Side-Chain Substitutions in a Minibinder Against Biotin Carboxyl Carrier Protein

A methionine in an exposed turn was the landmark of this site. It lies just before the lysine that carries biotin in the target, the biotin carboxyl carrier protein of bacterial acetyl-CoA carboxylase. The structures and outcomes that follow were computed, not measured, and every effect on binding reflects how a model rated the predicted interface.

Target sequence: MLWRKNMPEKKGLDMDILKEIIKIMKENDLSEICIEQGGLKIQVKQGYTQPTHAVYNVPIQTIPEKAHATAETQITEDSSVFISSPLVGTFYESPKPGEEPFVKVGDSVKTGQVICIIEAMKIMNEITADMDCEILEILVKNGQSVECEQPLFRVRPKA

Starting binder, 71 residues: DLRIRLRFKEGRRRNRAIQKFERMFNEFFNDEKKRKKFQRFMYELRKKYGISKEDYRRLQRIPFRLYEALQ

A model of the two together, with the target as the first chain:
């Protein structure tokens, strides 16, 4: 059994990549993704047809059975709040390997102060504090992958 | 070298934030300066365009997952 439908020079376009692209399209209501690299063009299209019945709501099985809409939930016993990642990526505590972390537990930070980096798509994004606060806890480790809105720091706002 | 374009289904494209996301993604994805502009737009998406928390989360994953898959 072989899956060598790949062209000799384009082994980056195997079935696993195509499956991932299709999965992304389905999960995000995309009708088309077109990829161009080195003169090769790949176009994946869906949905010239009207949104027929069909789609038994695959994307909604994550329905919040608990009316999630109200489940906010950040119980802050001591008035602490979280600073969350604004994007998906990899968390770095310092500007470069081996350098001092931007912040440590117990540090006071000011609005606009850089507190970490989230790397995505090879771009280092400096994340800044949006309030004056004290770092109570760092919830992720250097090099850890994080999701959008995943808590990174627990902090105590300063009045 | 690598260029990726995407299009949402018609219903989603009625949202102004989605239209702008599509445009920004399609025109600026492969240029480093434009990628930085795109990421800044993503940071502001929720605050300035009023999209839902869930839509914001979904939109953030698209460029990341596509970029990783094609690396």
């Amino acid at each position: 059994m072989l899956w060598r439908k790949n062209m000799p020079e384009k082994k980056g376009l195997d079935m696993d990549i195509l499956k991932e692209i299709i999965k992304i399209m389905k999960e995000n209501d995309l009708s088309e993704i077109c990829i161009e690299q080195g003169g090769l063009k790949i176009q994946v299209k869906q949905g010239y047809t009207q949104p027929t019945h069909a789609v038994y709501n695959v994307p909604i099985q994550t329905i919040p059975e608990k009316a999630h809409a109200t489940a906010e939930t950040q119980i802050t016993e001591d008035s602490s709040v979280f600073i969350s990642s604004p994007l998906v990526g990899t968390f770095y505590e310092s500007p470069k390997p081996g350098e001092e972390p931007f912040v440590k537990v117990g540090d006071s930070v000011k609005t606009g102060q850089v507190i970490c980096i989230i790397e995505a798509m090879k771009i280092m994004n400096e994340i800044t504090a949006d309030m004056d606060c004290e770092i109570l806890e760092i919830l992720v480790k250097n090099g850890q992958s994080v999701e959008c809105e995943q808590p990174l720091f627990r902090v105590r706002p300063k009045a | 070298d690598l260029r990726i374009r995407l299009r949402f289904k018609e219903g989603r494209r009625r949202n102004r934030a989605i239209q702008k996301f599509e445009r920004m993604f399609n025109e600026f994805f492969n240029d480093e300066k434009k990628r930085k502009k795109f990421q800044r737009f993503m940071y502001e998406l929720r605050k300035k365009y009023g999209i839902s928390k869930e839509d914001y989360r979904r939109l953030q994953r698209i460029p990341f997952r596509l970029y990783e898959a094609l690396q």

That methionine, target M121, lay against the binder's third and fourth helices. The fourth helix also reached the target's P86 to V88 loop, its E147 to E149 loop and its helix around I24. The binder's first strand and following loop paired, backbone to backbone, with target D29 to E36. Each trial made several substitutions in the running best, initially the starting binder, so their effects could not be separated.

Trial 1, L6M + A69P, scored far below the running best. Binder L6 had packed from the first strand against target L30, while A69, in the fourth helix, only grazed target I17 and E20. The variant could not be placed confidently on the target. Proline lacks the amide hydrogen needed for helical hydrogen bonding and may have distorted the helix, although the more flexible methionine could also have contributed.

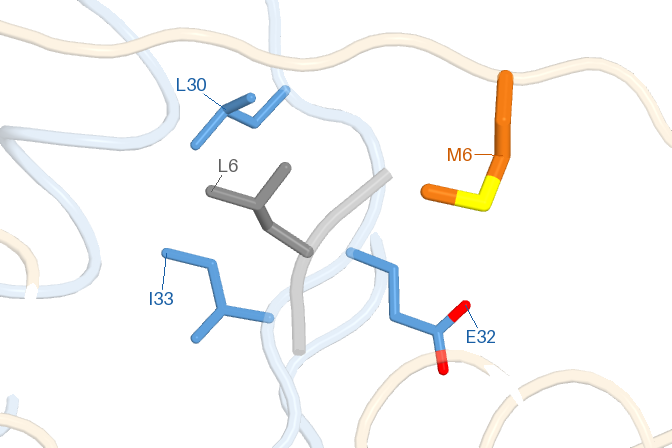
L6M overlaid on the earlier pose near target L30, E32 and I33, with the old side chain gray, the new one orange and target residues blue. Each close-up shows one of several predicted models, with close polar atoms joined by dashes; only those that persist from model to model count as bonds in the text.

Trial 2 combined F8N + K36F + F64L and fell far below the running best, with no reliable binding geometry. Binder F8 had rested on target L30, K36 on target I123 and F64 on target V88. All three partners were aliphatic, and a small polar asparagine seemed a particularly poor replacement for the ring covering L30.

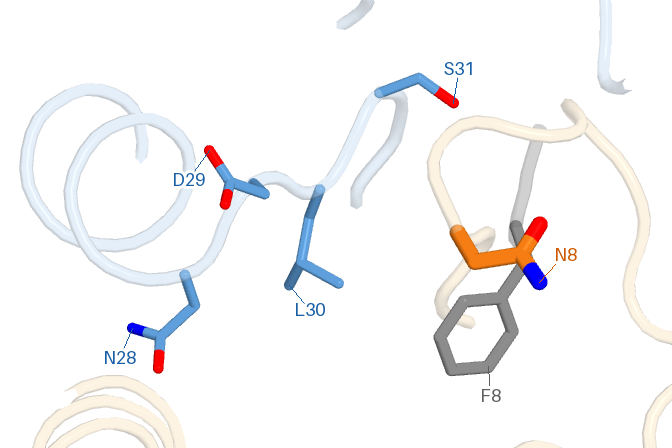
F8N with target N28, D29, L30 and S31.

In trial 3, R46Q + R58L + L66A also scored far below the running best, and its position on the target was uncertain. Binder R46 had hardly reached target E149, but in the fourth helix R58 had hydrogen-bonded to the backbone of target E27 and L66 had packed on target I24. Leucine's side chain cannot donate that bond, and alanine was probably too short to cover the isoleucine.

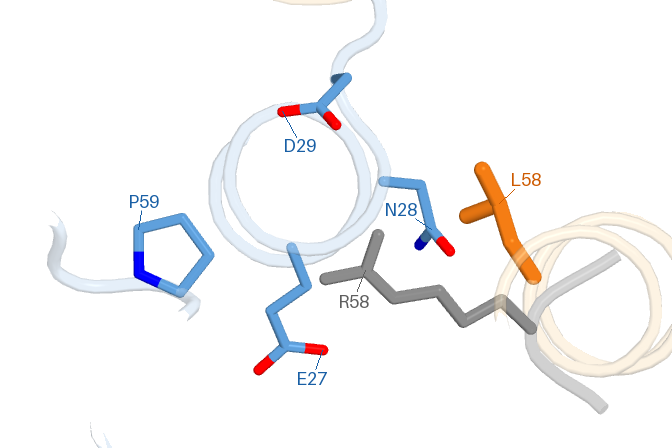
R58L overlaid on the earlier pose near target E27, N28 and D29.

R35H + K53F, in trial 4, came in far below the running best. Binder R35 had lain against target I123 and K53 against target E149. No dependable complex was predicted. Both long, positive side chains had become rings, and phenylalanine offered no charge to complement the glutamate.

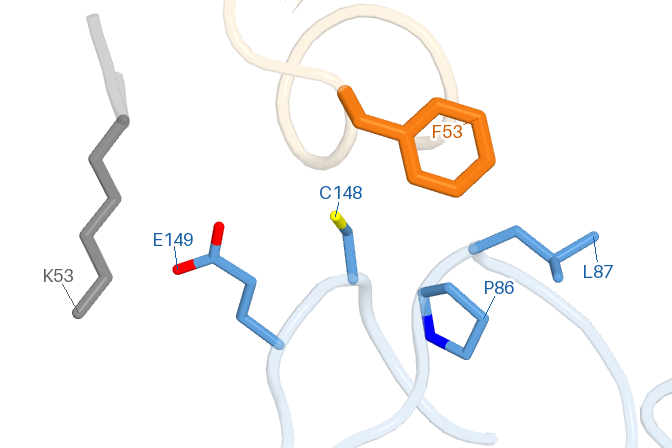
K53F overlaid on the earlier pose near target P86, L87, C148 and E149.

Trial 5, Q39N + Y43M + K53R, scored above the running best and replaced it. In the binder's third helix, Q39 had packed on target M121 and I123; the shorter N39 instead hydrogen-bonded to the backbone of target A120. Binder Y43 had only brushed target I127, whereas M43 packed on target P86 and L87, perhaps because a flexible chain fitted this nonpolar patch more easily than a rigid ring. Binder R53 kept the lysine's packing on target E149 and added a salt bridge. Elsewhere, binder F38 gained contact with target M121, and binder R58 lost its bond to target E27.

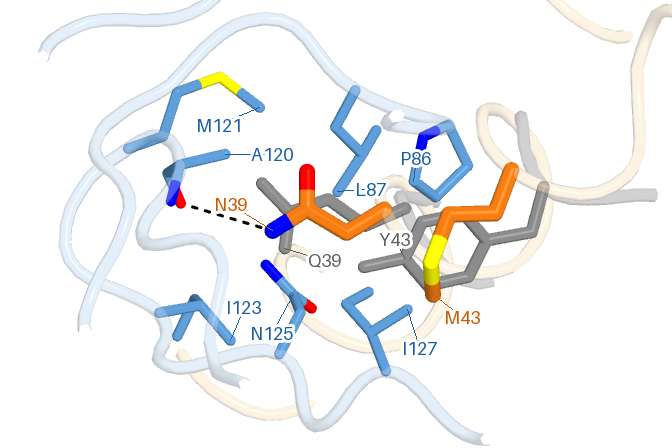
Q39N + Y43M with target P86, L87, A120, M121, I123 and I127.

With R58Y + R61Y, trial 6 scored far below the running best and gave no trustworthy placement. Binder R58 by then made only marginal contact with target E27 and N28, but R61 formed a salt bridge with target E147. Two bulky, neutral rings may have suited these acidic surroundings poorly.

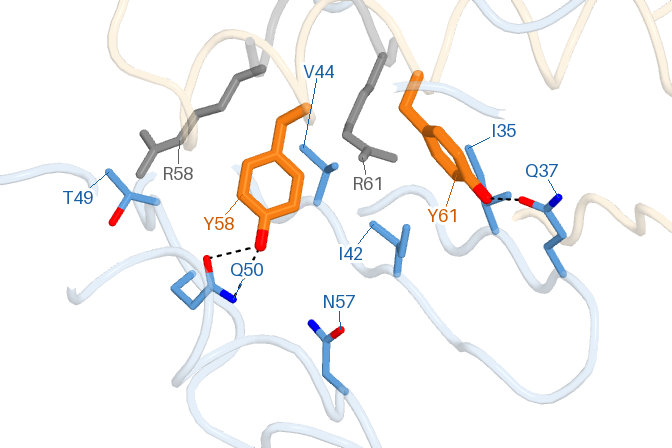
R58Y + R61Y with target I35, Q37, I42 and V44.

Trial 7 introduced R53K + F64Y + L66D, which ended far below the running best without a confident fit. Restoring lysine replaced the arginine that bridged to target E149, and tyrosine added a hydroxyl to the ring on target V88. Aspartate put a charge where binder L66 had covered target I24. Stripping water from a carboxylate to press it against a hydrocarbon is costly, which made L66D a plausible culprit.

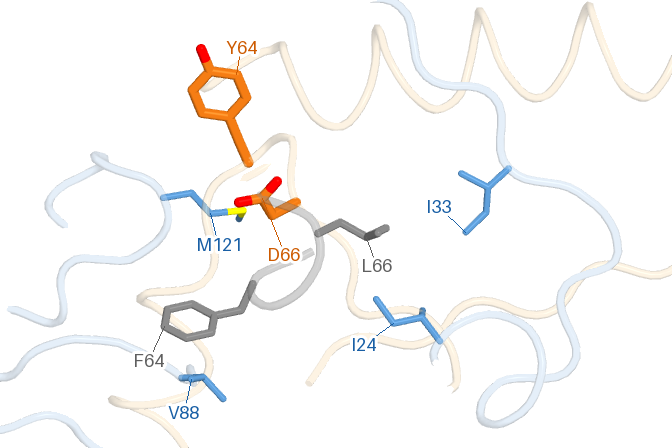
F64Y + L66D overlaid on the earlier pose near target I24, I33, V88 and M121.

For trial 8, D1A + R58K + P63S + L70A, the result lay far below the running best. The binder's first residue remained peripheral, and K58 actually gained packing on target N28 and a salt bridge to target D29. However, binder S63 scarcely reached target M121, on which proline had packed, and A70 lost the leucine's contacts with target I17 and I35. The new ion pair apparently could not repay the loss of nonpolar packing.

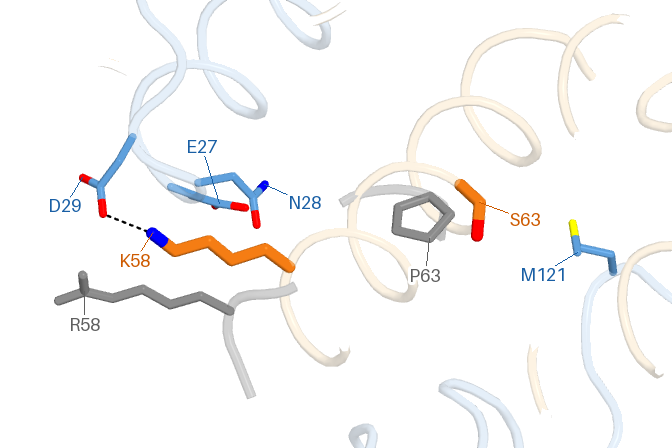
R58K + P63S with target E27, N28, D29 and M121.

I62H + Y67E put trial 9 far below the running best. Binder I62 had packed on target N28 and Y67 on target K122, and the variant had no well-defined position. Glutamate might in principle have paired with the lysine, but it offered little of a ring's broad surface, and histidine made the other contact more polar too.

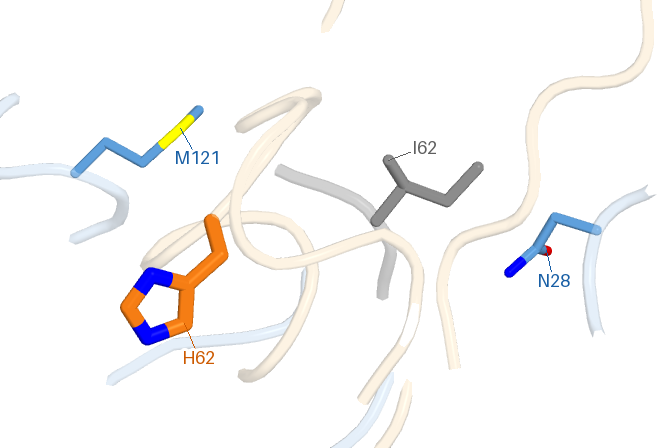
I62H overlaid on the earlier pose near target N28 and M121.

Trial 10, K9Y + R12S + R58E, scored far below the running best. Binder K9 had packed on target D29 and S31, R12 had formed a salt bridge with the same aspartate, and R58 had sat near target E27. No convincing complex emerged. Removing three positive charges and adding a negative one probably worked against this acidic stretch.

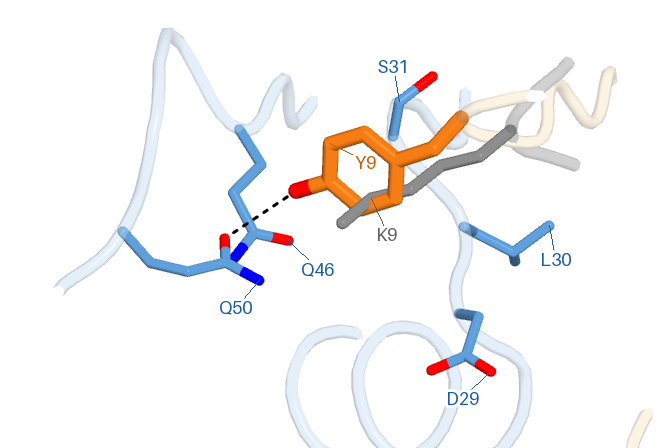
K9Y with target D29, L30 and S31.

In trial 11, D1S + F64H scored above the running best and was carried forward. Binder S1, like the aspartate, only skimmed target E36 to G38, and H64 packed on target V88 as phenylalanine had. The unchanged contacts did not explain the gain. Leucine and tyrosine at binder position 64 had appeared only alongside other substitutions, so no ranking of these side chains followed.

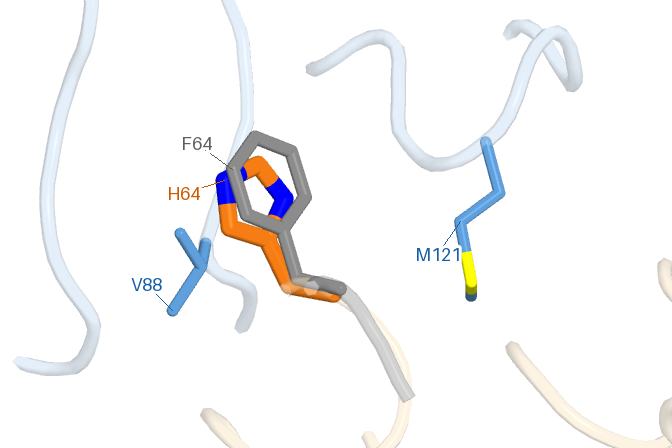
F64H with target V88 and M121.

Trial 12 paired Y56H + Y67W, rose above the running best and took its place. Binder H56 kept the tyrosine's hydrogen bond to the backbone of target P86 and its packing on target C148. It also packed on that proline and hydrogen-bonded to target E149, so the compact ring, with its two nitrogens, seemed well suited to linking the two loops. Binder W67 covered target M121 and K122 as tyrosine had, but with a larger ring. Nearby, binder F28 took over from F29 against target M121, and binder N39 reached target L87.

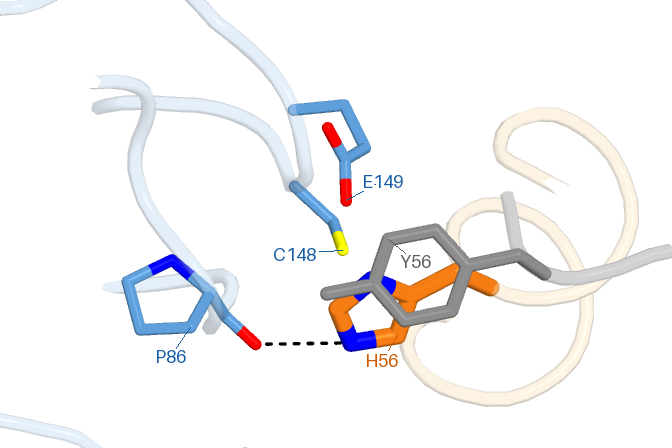
Y56H with target P86, C148 and E149.

R14A + K33E + L70F left trial 13 far below the running best, with its placement unresolved. Neither R14 nor K33 of the binder had touched the target consistently, whereas L70 had packed on target I17 and I35. Phenylalanine may have been too bulky there, or the charge changes may have disturbed the binder itself.

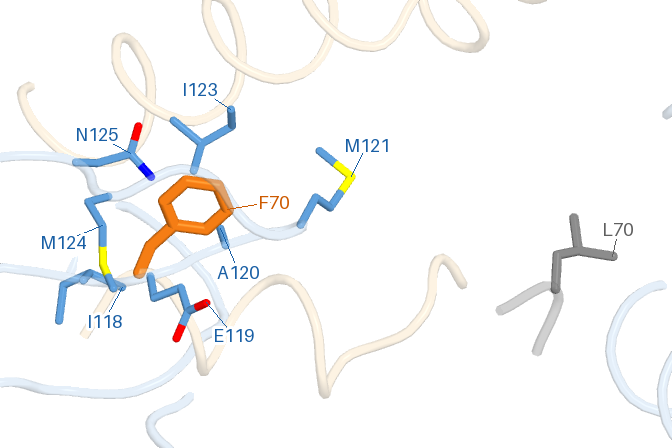
L70F overlaid on the earlier pose near target I118 to N125.

Trial 14, R35K + R57Q, scored far below the running best. Binder K35 still packed on target I123 but lost the arginine's packing on target M121 and its hydrogen bond to that residue's backbone. Binder Q57 kept its predecessor's contacts with target C148 and E149 and added a bond to the C148 backbone. Binder E32 and K36 also slipped off target I123, suggesting that the arginine's long reach and multiple donors had helped hold the third helix against this turn.

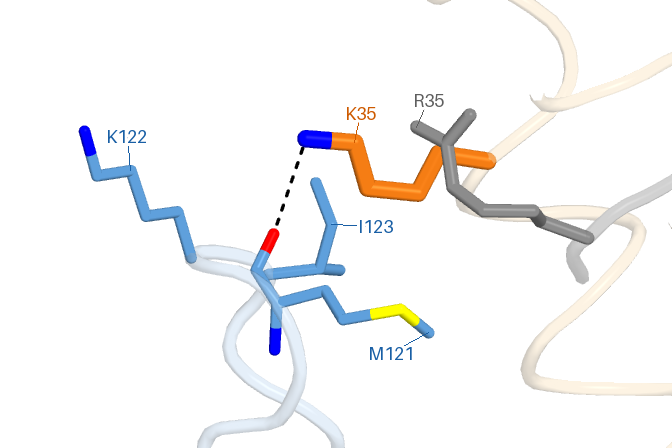
R35K with target M121, K122 and I123.

The R53H + R65K variant of trial 15 scored below the running best. Binder H53 exchanged the salt bridge to target E149 for a hydrogen bond, although binder R57 picked up a bridge there. Binder K65 stayed on target I24, losing both the arginine's salt bridge to target E20 and its unfavorable proximity to target K23. Binder H56 also lost its bond to target P86 and N39 its packing on target L87, so a looser fit at that loop may have contributed.

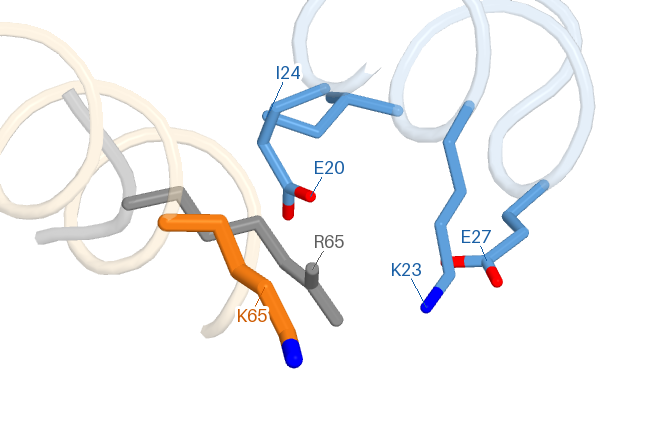
R65K with target E20, K23, I24 and E27.

Trial 16, R46P + Q60N + R65Q + A69L, scored above the running best and succeeded it. Binder N60 kept the glutamine's packing on target L87, V88 and C148, and its shorter side chain hydrogen-bonded to the backbones of target P86 and V88. Binder L69 packed on target I17 and E20, which alanine had hardly reached. Neutral Q65 remained on target I24, giving up the bridge to target E20 along with the repulsion from target K23. Binder P46 lost the salt bridge that arginine had by then formed with target E149. Neither bridge was therefore indispensable, and the new hydrogen bonds and packing plausibly outweighed them.

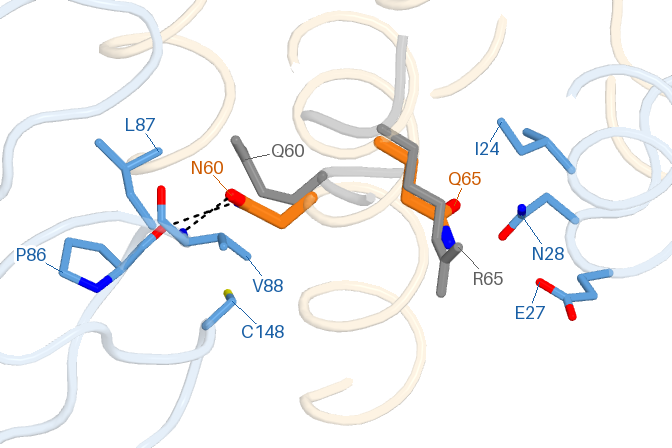
Q60N + R65Q with target I24, E27, P86, L87, V88 and C148.

That variant was the best overall, scoring far above the starting binder with a confidently predicted interface. It carried D1S + Q39N + Y43M + R46P + K53R + Y56H + Q60N + F64H + R65Q + Y67W + A69L.

Final binder: SLRIRLRFKEGRRRNRAIQKFERMFNEFFNDEKKRKKFNRFMMELPKKYGISREDHRRLNRIPHQLWELLQ

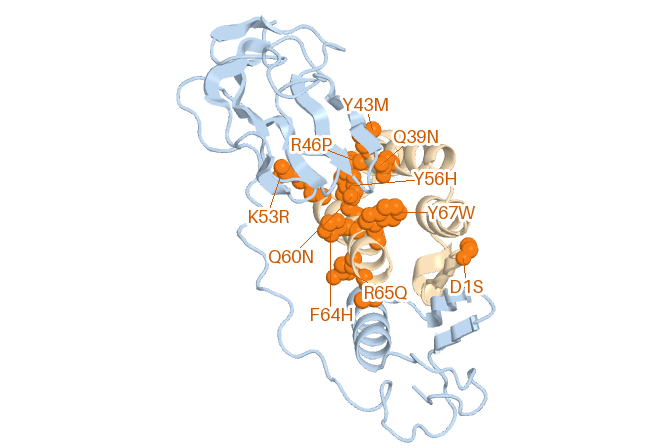
The final complex, with the target pale blue, the binder pale orange and side chains that differ from the start as orange spheres.

The predictions favored a binder that kept its strand pairing with target D29 to E36, with F8 on target L30, and surrounded target M121 with nonpolar surface from F28, F38, P63 and W67. They favored compact hydrogen-bonding side chains facing exposed backbone: binder N39 at target A120, and H56 and N60 at the P86 to V88 loop. Flexible or branched hydrophobic residues suited the nonpolar patches, with binder M43 on target P86 and L87, and L66 and L69 on the target helix. Arginine was preferred at binder position 35, against target M121 and I123, and at position 53, opposite target E149.

Since every trial changed several residues, the cautions remained inferences. The predictions disfavored shrinking or charging the hydrophobic contacts of the fourth helix, placing proline at binder position 69, and stripping positive charge from around target D29. Salt bridges alone were a poor guide to predicted binding, which appeared to depend more on close packing and well-placed hydrogen bonds to the target's backbone.